Client: The target is a deacetylase sirtuin-type domain-containing protein from a Synechococcus strain.

Target sequence: MMANFSEGENLLWGYYLQNVAETRFDSSEPHPVYQTLRQISDQFAEWFVVTTNVDSLFERNGFDPQRVYSPQGDYGLGQCRKPCTPDTWPSKPWIDNLLPKVDRNTQLLADQDLPRCPNCGGPTFFNVRCAHWFVEEPWKKGRRNWEHWLAHNRTNNIVSIDIGSGFNTHPCG

Starting minibinder: NLDFLDDDDDDNYVLAFLKNDGDRFFAIAMSEDGDEEIFTVFIIDGDDVEEYEVPADDLDAVLSILN

Computed backbone of the complex, before any changes:
Amino acid sequence: MMANFSEGENLLWGYYLQNVAETRFDSSEPHPVYQTLRQISDQFAEWFVVTTNVDSLFERNGFDPQRVYSPQGDYGLGQCRKPCTPDTWPSKPWIDNLLPKVDRNTQLLADQDLPRCPNCGGPTFFNVRCAHWFVEEPWKKGRRNWEHWLAHNRTNNIVSIDIGSGFNTHPCG
Amino acid sequence: NLDFLDDDDDDNYVLAFLKNDGDRFFAIAMSEDGDEEIFTVFIIDGDDVEEYEVPADDLDAVLSILN
């Protein structure tokens, strides 16, 4: 799902505040699938996770963040949409403060409540790869860790999933 | 138009690369195609690649494949 900011910023924020609350900040404890994967990884010294998900479920289920690369980003972070800065910030305050202000009848967040960049005052979004303005900086270390893991393990015939194709799926929504 | 919300059901890939002793590698991909979560387990031995699909909630099946 690609975010379409040209058709209604107020409705977009209404939907994404609810969606992010449910998918990234839900109160669910261990997810069975991720616990199965963790039990498997616990039996091997050499493992690495590459995920197109933006829900941080690997980290939330006990995977070592240094061994997870999330090239599509994380709903748990906010960014400037220009961007004016490579900095990101926690998105949880957006959920806590703004989700209650979404109109239950119209599903809109009012203009005065739209989140603004703390650096430039401009538009913002979650730090997820749904447009050209995606902020890469938080993900560069994970990519380098992944590249180092591949080089260290000298994997000649690892099953190649077309990373370009797999990472062209949109994480927005 | 907010039809972009309907595109949220695109396939997601999760790769977990595992290494065993010796010459074999293991990889696990997860798909959420339709109504269940499926692991595809890859066993890579030089040029040979085998793959097995198992339900993502079946740890014993996965471990059996990895042994």
């Amino acid at each position: 799902m690609m975010a379409n900011f040209s058709e209604g910023e107020n409705l977009l924020w209404g939907y994404y505040l609810q969606n992010v609350a449910e998918t990234r900040f839900d109160s669910s404890e261990p997810h069975p699938v991720y616990q199965t994967l963790r039990q498997i990884s616990d039996q091997f010294a050499e493992w690495f996770v590459v995920t197109t998900n933006v829900d941080s479920l690997f980290e939330r289920n006990g995977f070592d963040p240094q061994r997870v690369y999330s090239p599509q980003g994380d709903y748990g972070l906010g960014q400037c949409r220009k961007p004016c800065t490579p900095d990101t910030w926690p998105s949880k305050p957006w959920i806590d403060n703004l989700l209650p202000k979404v109109d239950r009848n119209t599903q809109l967040l009012a203009d005065q409540d739209l989140p603004r960049c703390p650096n430039c005052g401009g538009p913002t979004f979650f730090n997820v790869r749904c447009a050209h303005w995606f902020v890469e900086e938080p993900w560069k270390k994970g990519r380098r860790n992944w590249e180092h893991w591949l080089a260290h393990n000298r994997t000649n015939n690892i099953v190649s999933i077309d990373i370009g194709s797999g990472f062209n799926t949109h994480p927005c929504g | 138009n907010l039809d972009f919300l309907d595109d949220d059901d695109d396939d997601n890939y999760v790769l977990a690369f595992l290494k065993n002793d010796g010459d074999r590698f293991f990889a696990i991909a997860m798909s959420e195609d339709g109504d269940e979560e499926i692991f595809t387990v890859f066993i890579i031995d030089g040029d040979d690649v085998e793959e097995y699909e198992v339900p993502a909630d079946d740890l014993d099946a996965v471990l059996s494949i990895l042994n």

Consultant: Every structure and effect described here is computed rather than measured.

Client: What is the net effect of D7→A/L18→Q on binding?

Consultant: A predicted loss. Binder L18 lies against target S41, F44 and W47, whereas glutamine hydrogen-bonds to the backbone at E46 and N153. The binder shifts and its L15 loses a backbone bond to target V50. Binder A7 makes little contact, so giving up the aromatic patch is the likelier cause.

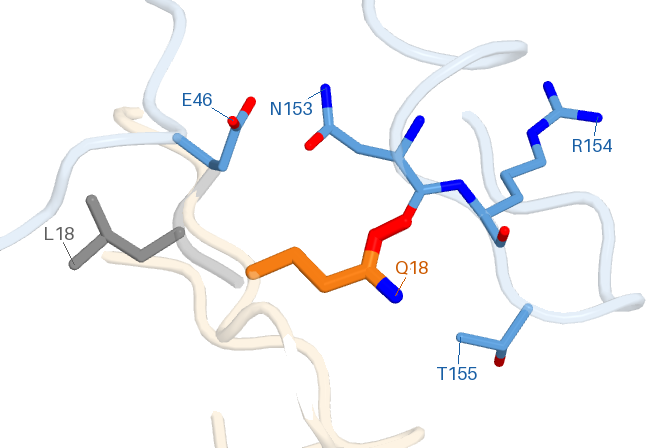
L18→Q near target E46 and N153, with the old binder overlaid on the new pose, the old side chain gray, the new orange and target residues blue. Only one of the repeated predictions is pictured each time, with dashes for its possible hydrogen bonds; a bond that most other predictions lack is treated as absent in the text.

Client: Is Y13→N/I44→S stronger or weaker?

Consultant: Neither; about equal in the prediction. Binder position 13 keeps bonding to target T52 through its backbone, which needs no tyrosine ring. S44 trades contact with target I158 for a hydrogen bond to N157.

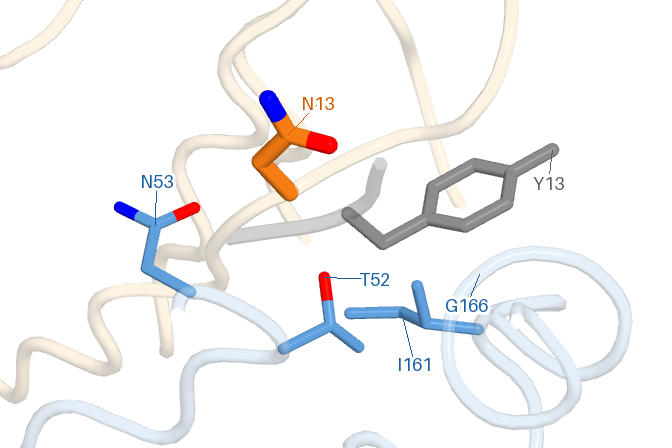
Y13→N beside target T52 and N53.

Client: Does L5→M/D6→E give the target a stronger partner?

Consultant: No, a predicted equivalent. Binder position 5 leaves target M1, and the backbone of E6 bonds to target Y16. This loop seems able to move at little cost.

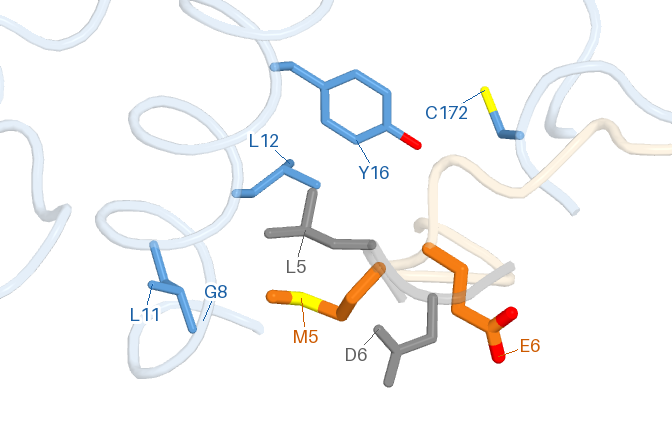
L5→M/D6→E near target L12 and Y16, with the old binder overlaid.

Client: Does L5→I/D8→N/Y13→L/F17→T improve binding, or is it a liability?

Consultant: It's a large predicted liability. Binder F17 nestles among target V50, W146 and W149, with its backbone bonded to F48. The small, polar threonine ends up at target F44 instead, and L13 abandons target T52 for F58. The strand pairing comes apart, plausibly for want of the phenylalanine, though no edit is isolated.

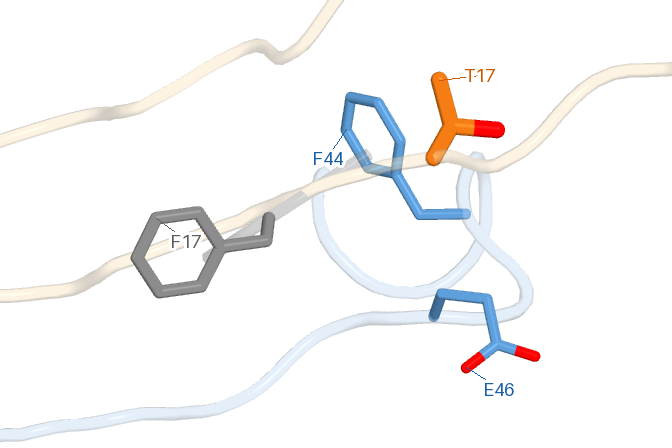
F17→T near target F44 and E46, with the old binder overlaid.

Client: Does N1→S/F4→L make the binder stickier?

Consultant: No, about equally sticky as modelled. Binder F4 touches target M1, while neither new residue holds a steady contact, so that touch appears dispensable.

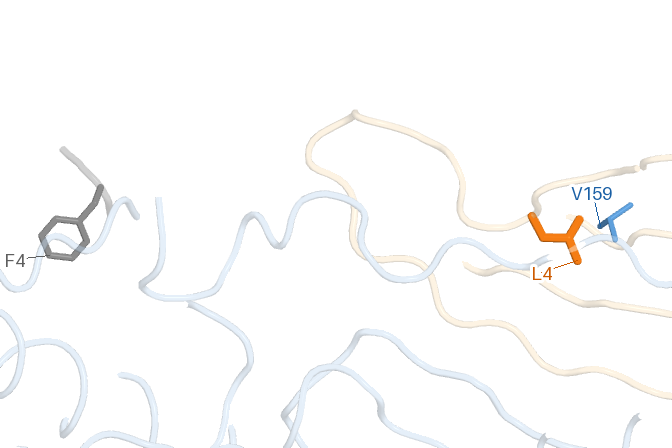
F4→L near target V159, with the old binder overlaid.

Client: What is the impact of D11→G/V14→N/N20→D/F25→L?

Consultant: Predicted binding strength increases greatly, and this becomes the running best. Binder N14 keeps valine's contact with target F58 and adds hydrogen bonds to T51 and N53. L25 moves from target T155 to W149, a good hydrophobic match. D20 stays on target F44, and G11 only grazes T52. The new bonds and tryptophan contact may both help, but the credit can't be divided.

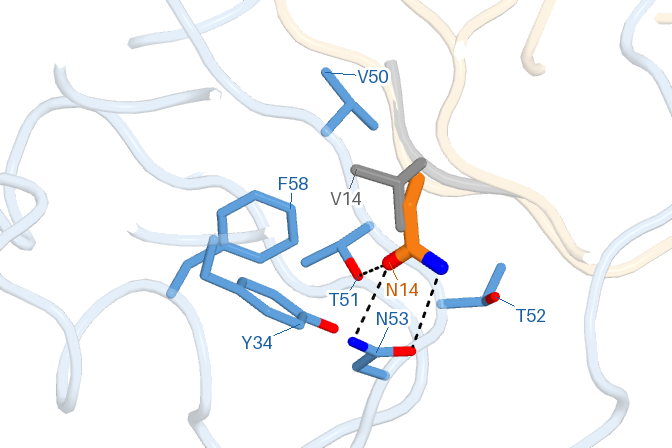
V14→N among target T51, N53 and F58.

Client: What is the net effect of F17→K/L66→Y?

Consultant: A large predicted loss, with no reliable placement of the binder. Lysine would put a charge among target V50, W146 and W149, which probably explains more than swapping the leucine on target F44 for tyrosine.

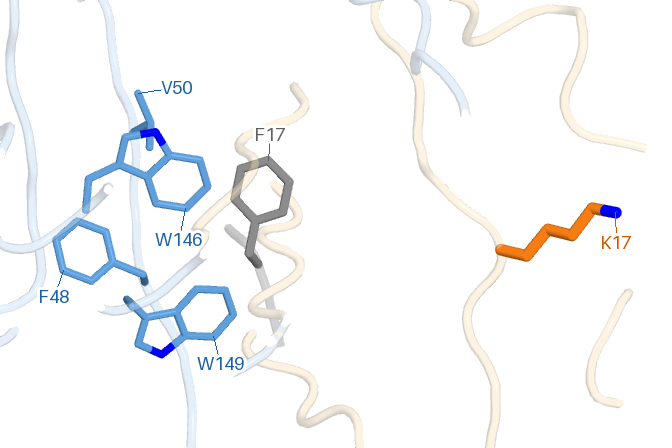
F17→K overlaid on the earlier pose, beside target V50, W146 and W149.

Client: Stronger or weaker with D20→S/F26→L?

Consultant: Weaker, by prediction. Both original residues rest on target F44. Serine hardly reaches it, and leucine keeps contact without an aromatic ring. Thinner cover of F44 may be the cost, though binder K19 also leaves target W149.

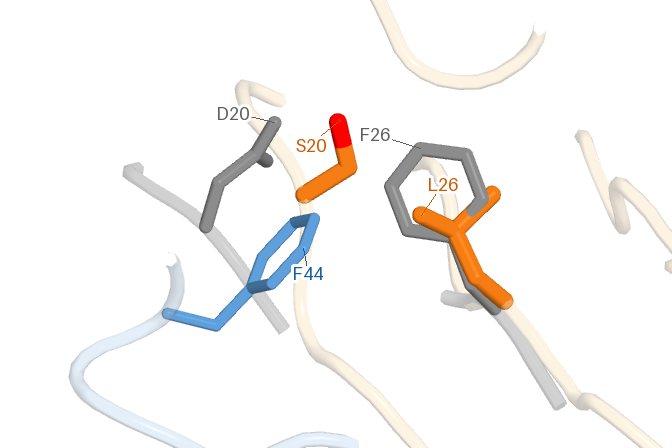
D20→S/F26→L around target F44.

Client: Is L5→E/N12→D a stronger partner than the running best?

Consultant: No, the computed binding is equivalent. Binder position 5 goes from no steady contact to brushing target C130, and position 12 still skims T52. Such peripheral sites seem to tolerate charge.

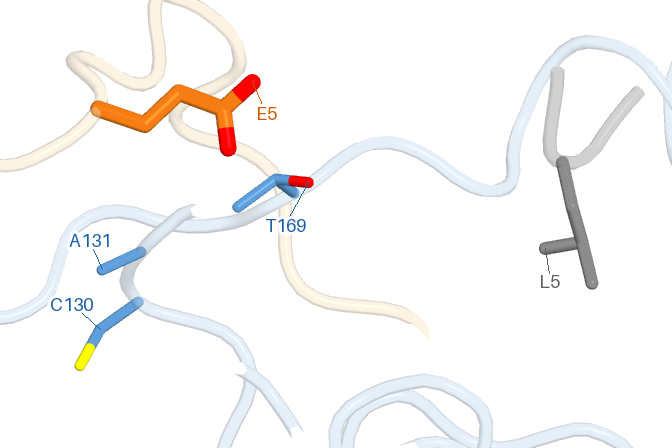
L5→E near target C130, with the old binder overlaid.

Client: Is N14→E/K19→Y/S31→L/E37→Y an improvement or a liability?

Consultant: A severe predicted liability, leaving no dependable pose. The edits replace the binder's partner for target T51 and N53, the lysine along W149 and N153, and the glutamate against V33; binder S31 has no steady contact to lose. Glutamate cannot donate hydrogen bonds as asparagine does, but the culprit is uncertain.

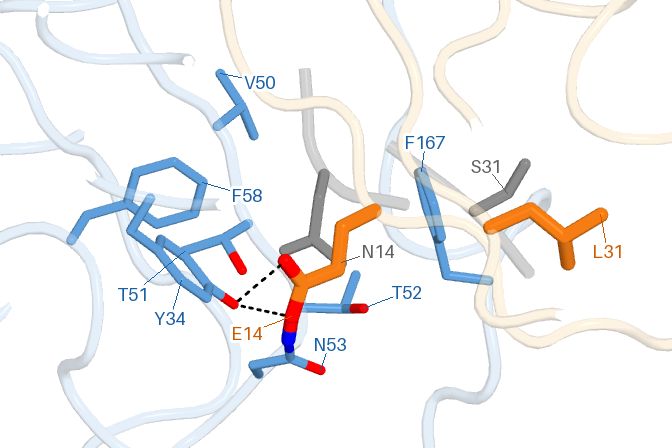
N14→E/S31→L, with target T51, N53 and F58.

Client: Is the binder stickier with L15→K/F42→Y?

Consultant: No, its predicted grip is about the same. K15 loses leucine's contact with target I163 but keeps the backbone bond to V50, apparently the part that matters. Binder position 42 makes no steady contact with the target.

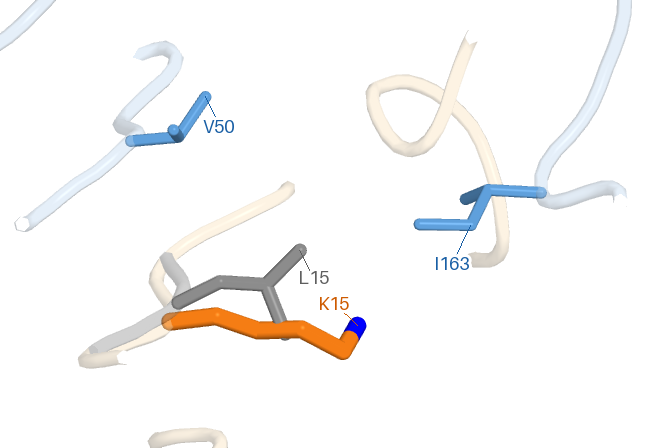
L15→K beside target V50 and I163.

Client: How does D3→T/D6→N/D9→N/M30→K affect binding strength?

Consultant: It decreases sharply in the prediction. Binder M30 covers target V33, Y34, L37 and F58, while lysine retains only V33. The loop edits make glancing contact at most, so a charge on this hydrophobic patch is the main suspect.

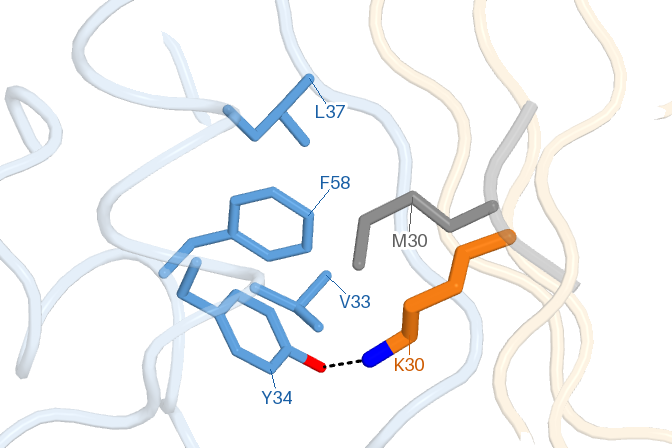
M30→K facing target V33, Y34, L37 and F58.

Client: What is the net effect of N14→V/I28→F?

Consultant: A predicted loss. Valine still touches target T51 and F58 but cannot form asparagine's side-chain hydrogen bonds. F28 meets target L37 and I40 just as isoleucine does. That points toward N14 being valuable, without isolating it.

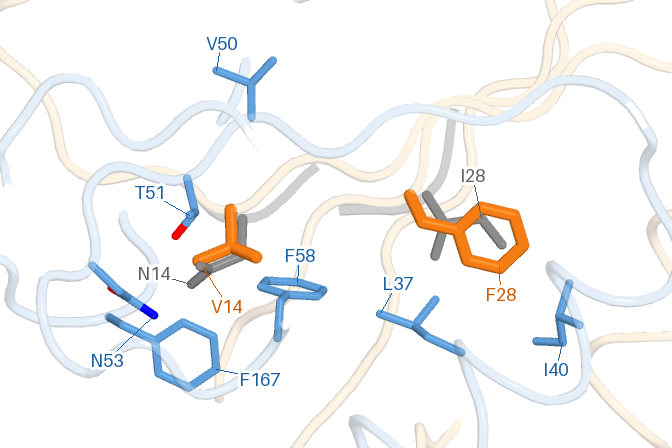
N14→V/I28→F, with target T51, N53, L37 and I40.

Client: Stronger or weaker with N12→D/Y13→F/N14→V/V62→T?

Consultant: Much weaker, as modelled, and differently posed. Binder D12 takes over Y13's backbone pairing with target T52, F13 turns toward target Y34, L37 and F58, and V14 pairs with V50. The strand slips by a residue, perhaps because N14 no longer holds it. Binder T62 also loses valine's contact with target I40.

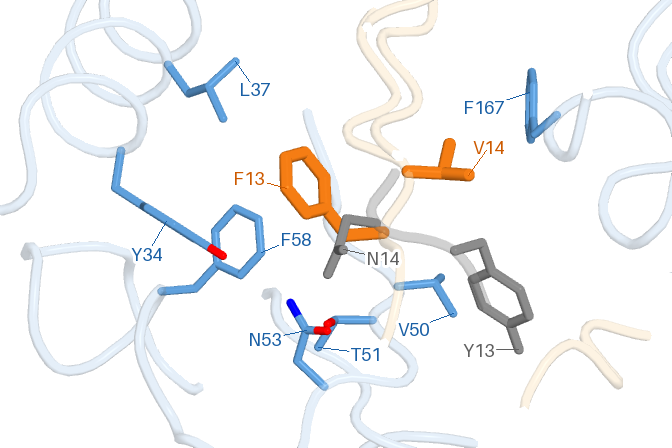
Y13→F/N14→V near target Y34, V50 and F58.

Client: Does A16→L/M30→L give the target a stronger partner?

Consultant: Yes, a stronger one by prediction, and it becomes the running best. Binder A16 touches only target L37, while leucine also reaches S41 and W47. L30 keeps target V33 and Y34 but gives up L37 and F58. Fuller packing at position 16 is the likelier source of the gain.

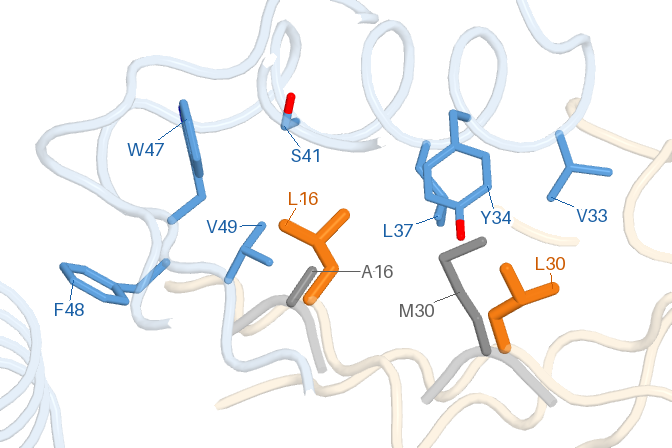
A16→L/M30→L among target V33, Y34, L37, S41 and W47.

Client: Does Y13→T/L16→S/L30→F/G46→Q help or hurt?

Consultant: It's a predicted liability. Serine loses leucine's snug fit against target L37, S41 and W47, probably leaving a gap. T13 keeps the backbone bonds to target T52 but loses I163, while F30 and Q46 make much the same contacts as before.

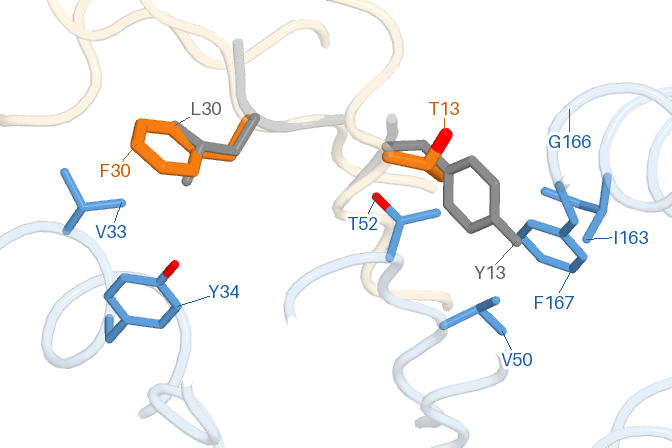
Y13→T/L30→F near target T52, I163, V33 and Y34.

Client: Does L5→G/D23→S/L25→Y/L66→R make it stickier?

Consultant: No, it's expected to be less sticky. Binder position 25 leaves target W149 for T155, where the original phenylalanine sits, suggesting that rings fit less well than leucine. S23 loses a backbone bond to target T155. R66 stays on target F44 and bonds to the Q43 backbone, apparently without compensating, and position 5 remains free.

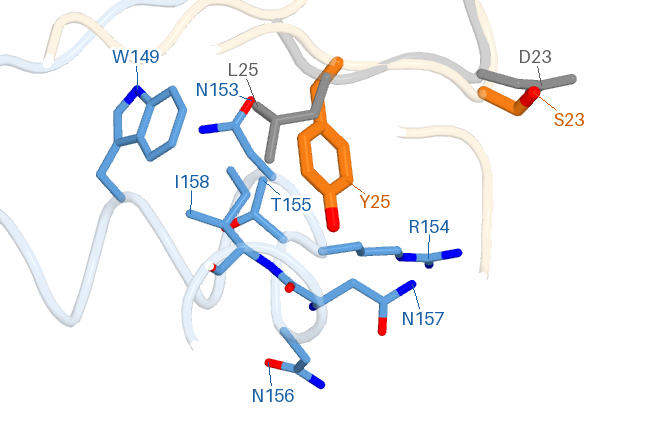
D23→S/L25→Y near target W149 and T155.

Client: What is the impact of L2→Y/L16→G?

Consultant: Predicted binding strength decreases greatly. Glycine has no side chain to fill the space by target L37, S41 and W47, and it tends to destabilize strands. Binder I28 also loses target L37, and position 2 moves from target I161 to I158. The result fits a need for bulk at 16, though Y2 may contribute.

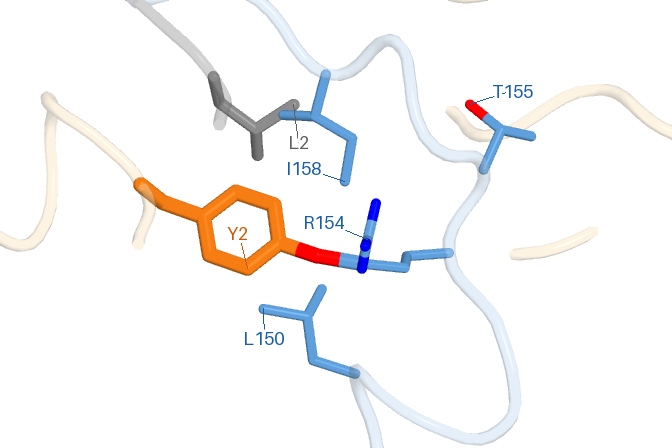
L2→Y near target I158, with the old binder overlaid.

Client: What is the net effect of L2→F/K19→L?

Consultant: A large predicted loss. Binder K19 lies along target W149, N153 and T155, its backbone bonded to E46. Leucine goes instead to target I40, F44 and W47, and binder Y13 and N14 lose their bonds to target T52 and T51, respectively. F2 moves to target I163. The other hydrophobic patch may be pulling L19 over and dragging the strand out of place.

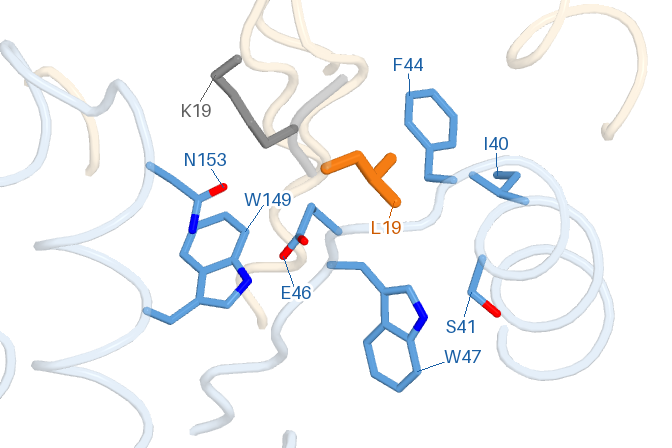
K19→L among target I40, F44, W47 and W149.

Client: Which design is best overall?

Consultant: The one carrying D11→G/V14→N/A16→L/N20→D/F25→L/M30→L. It has a confidently modelled interface and is predicted to bind far better than the start.

Final sequence: NLDFLDDDDDGNYNLLFLKDDGDRLFAIALSEDGDEEIFTVFIIDGDDVEEYEVPADDLDAVLSILN

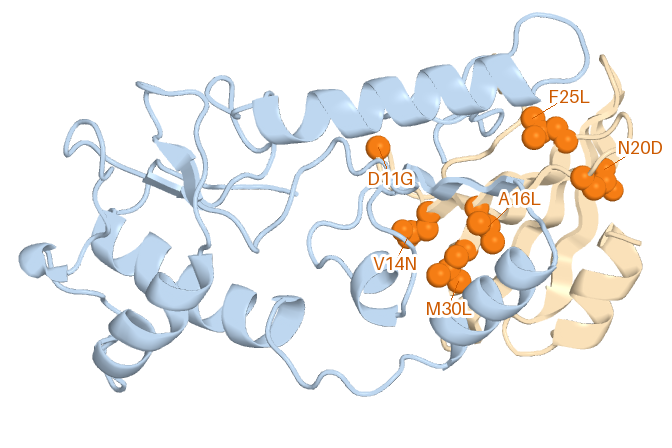
The final complex, with the target pale blue, the binder pale orange and the changed side chains as orange spheres.

Client: What does this target want from a binder?

Consultant: The predictions favor a strand held in register, with the backbones of binder residues 13, 15, 17 and 19 bonded to target T52, V50, F48 and E46. Along it they favor asparagine at 14 for target T51 and N53, leucine at 16 and 18 for the surface spanning L37, S41, F44 and W47, phenylalanine at 17 for W146 and W149, and lysine at 19 along W149 and N153.

Around that strand, they favor binder L25 on target W149, D20 and F26 on F44, and hydrophobic residues at 28, 30 and 62 against the target helix from V33 to I40. Binder positions 1, 4 to 6, 15 and 42 appear tolerant.

They disfavor lysine at 17 or 30, tiny residues at 16, glutamine at 18, hydrophobic replacements at 19, and losing N14. Since the edits come in groups, each single-position preference remains an inference.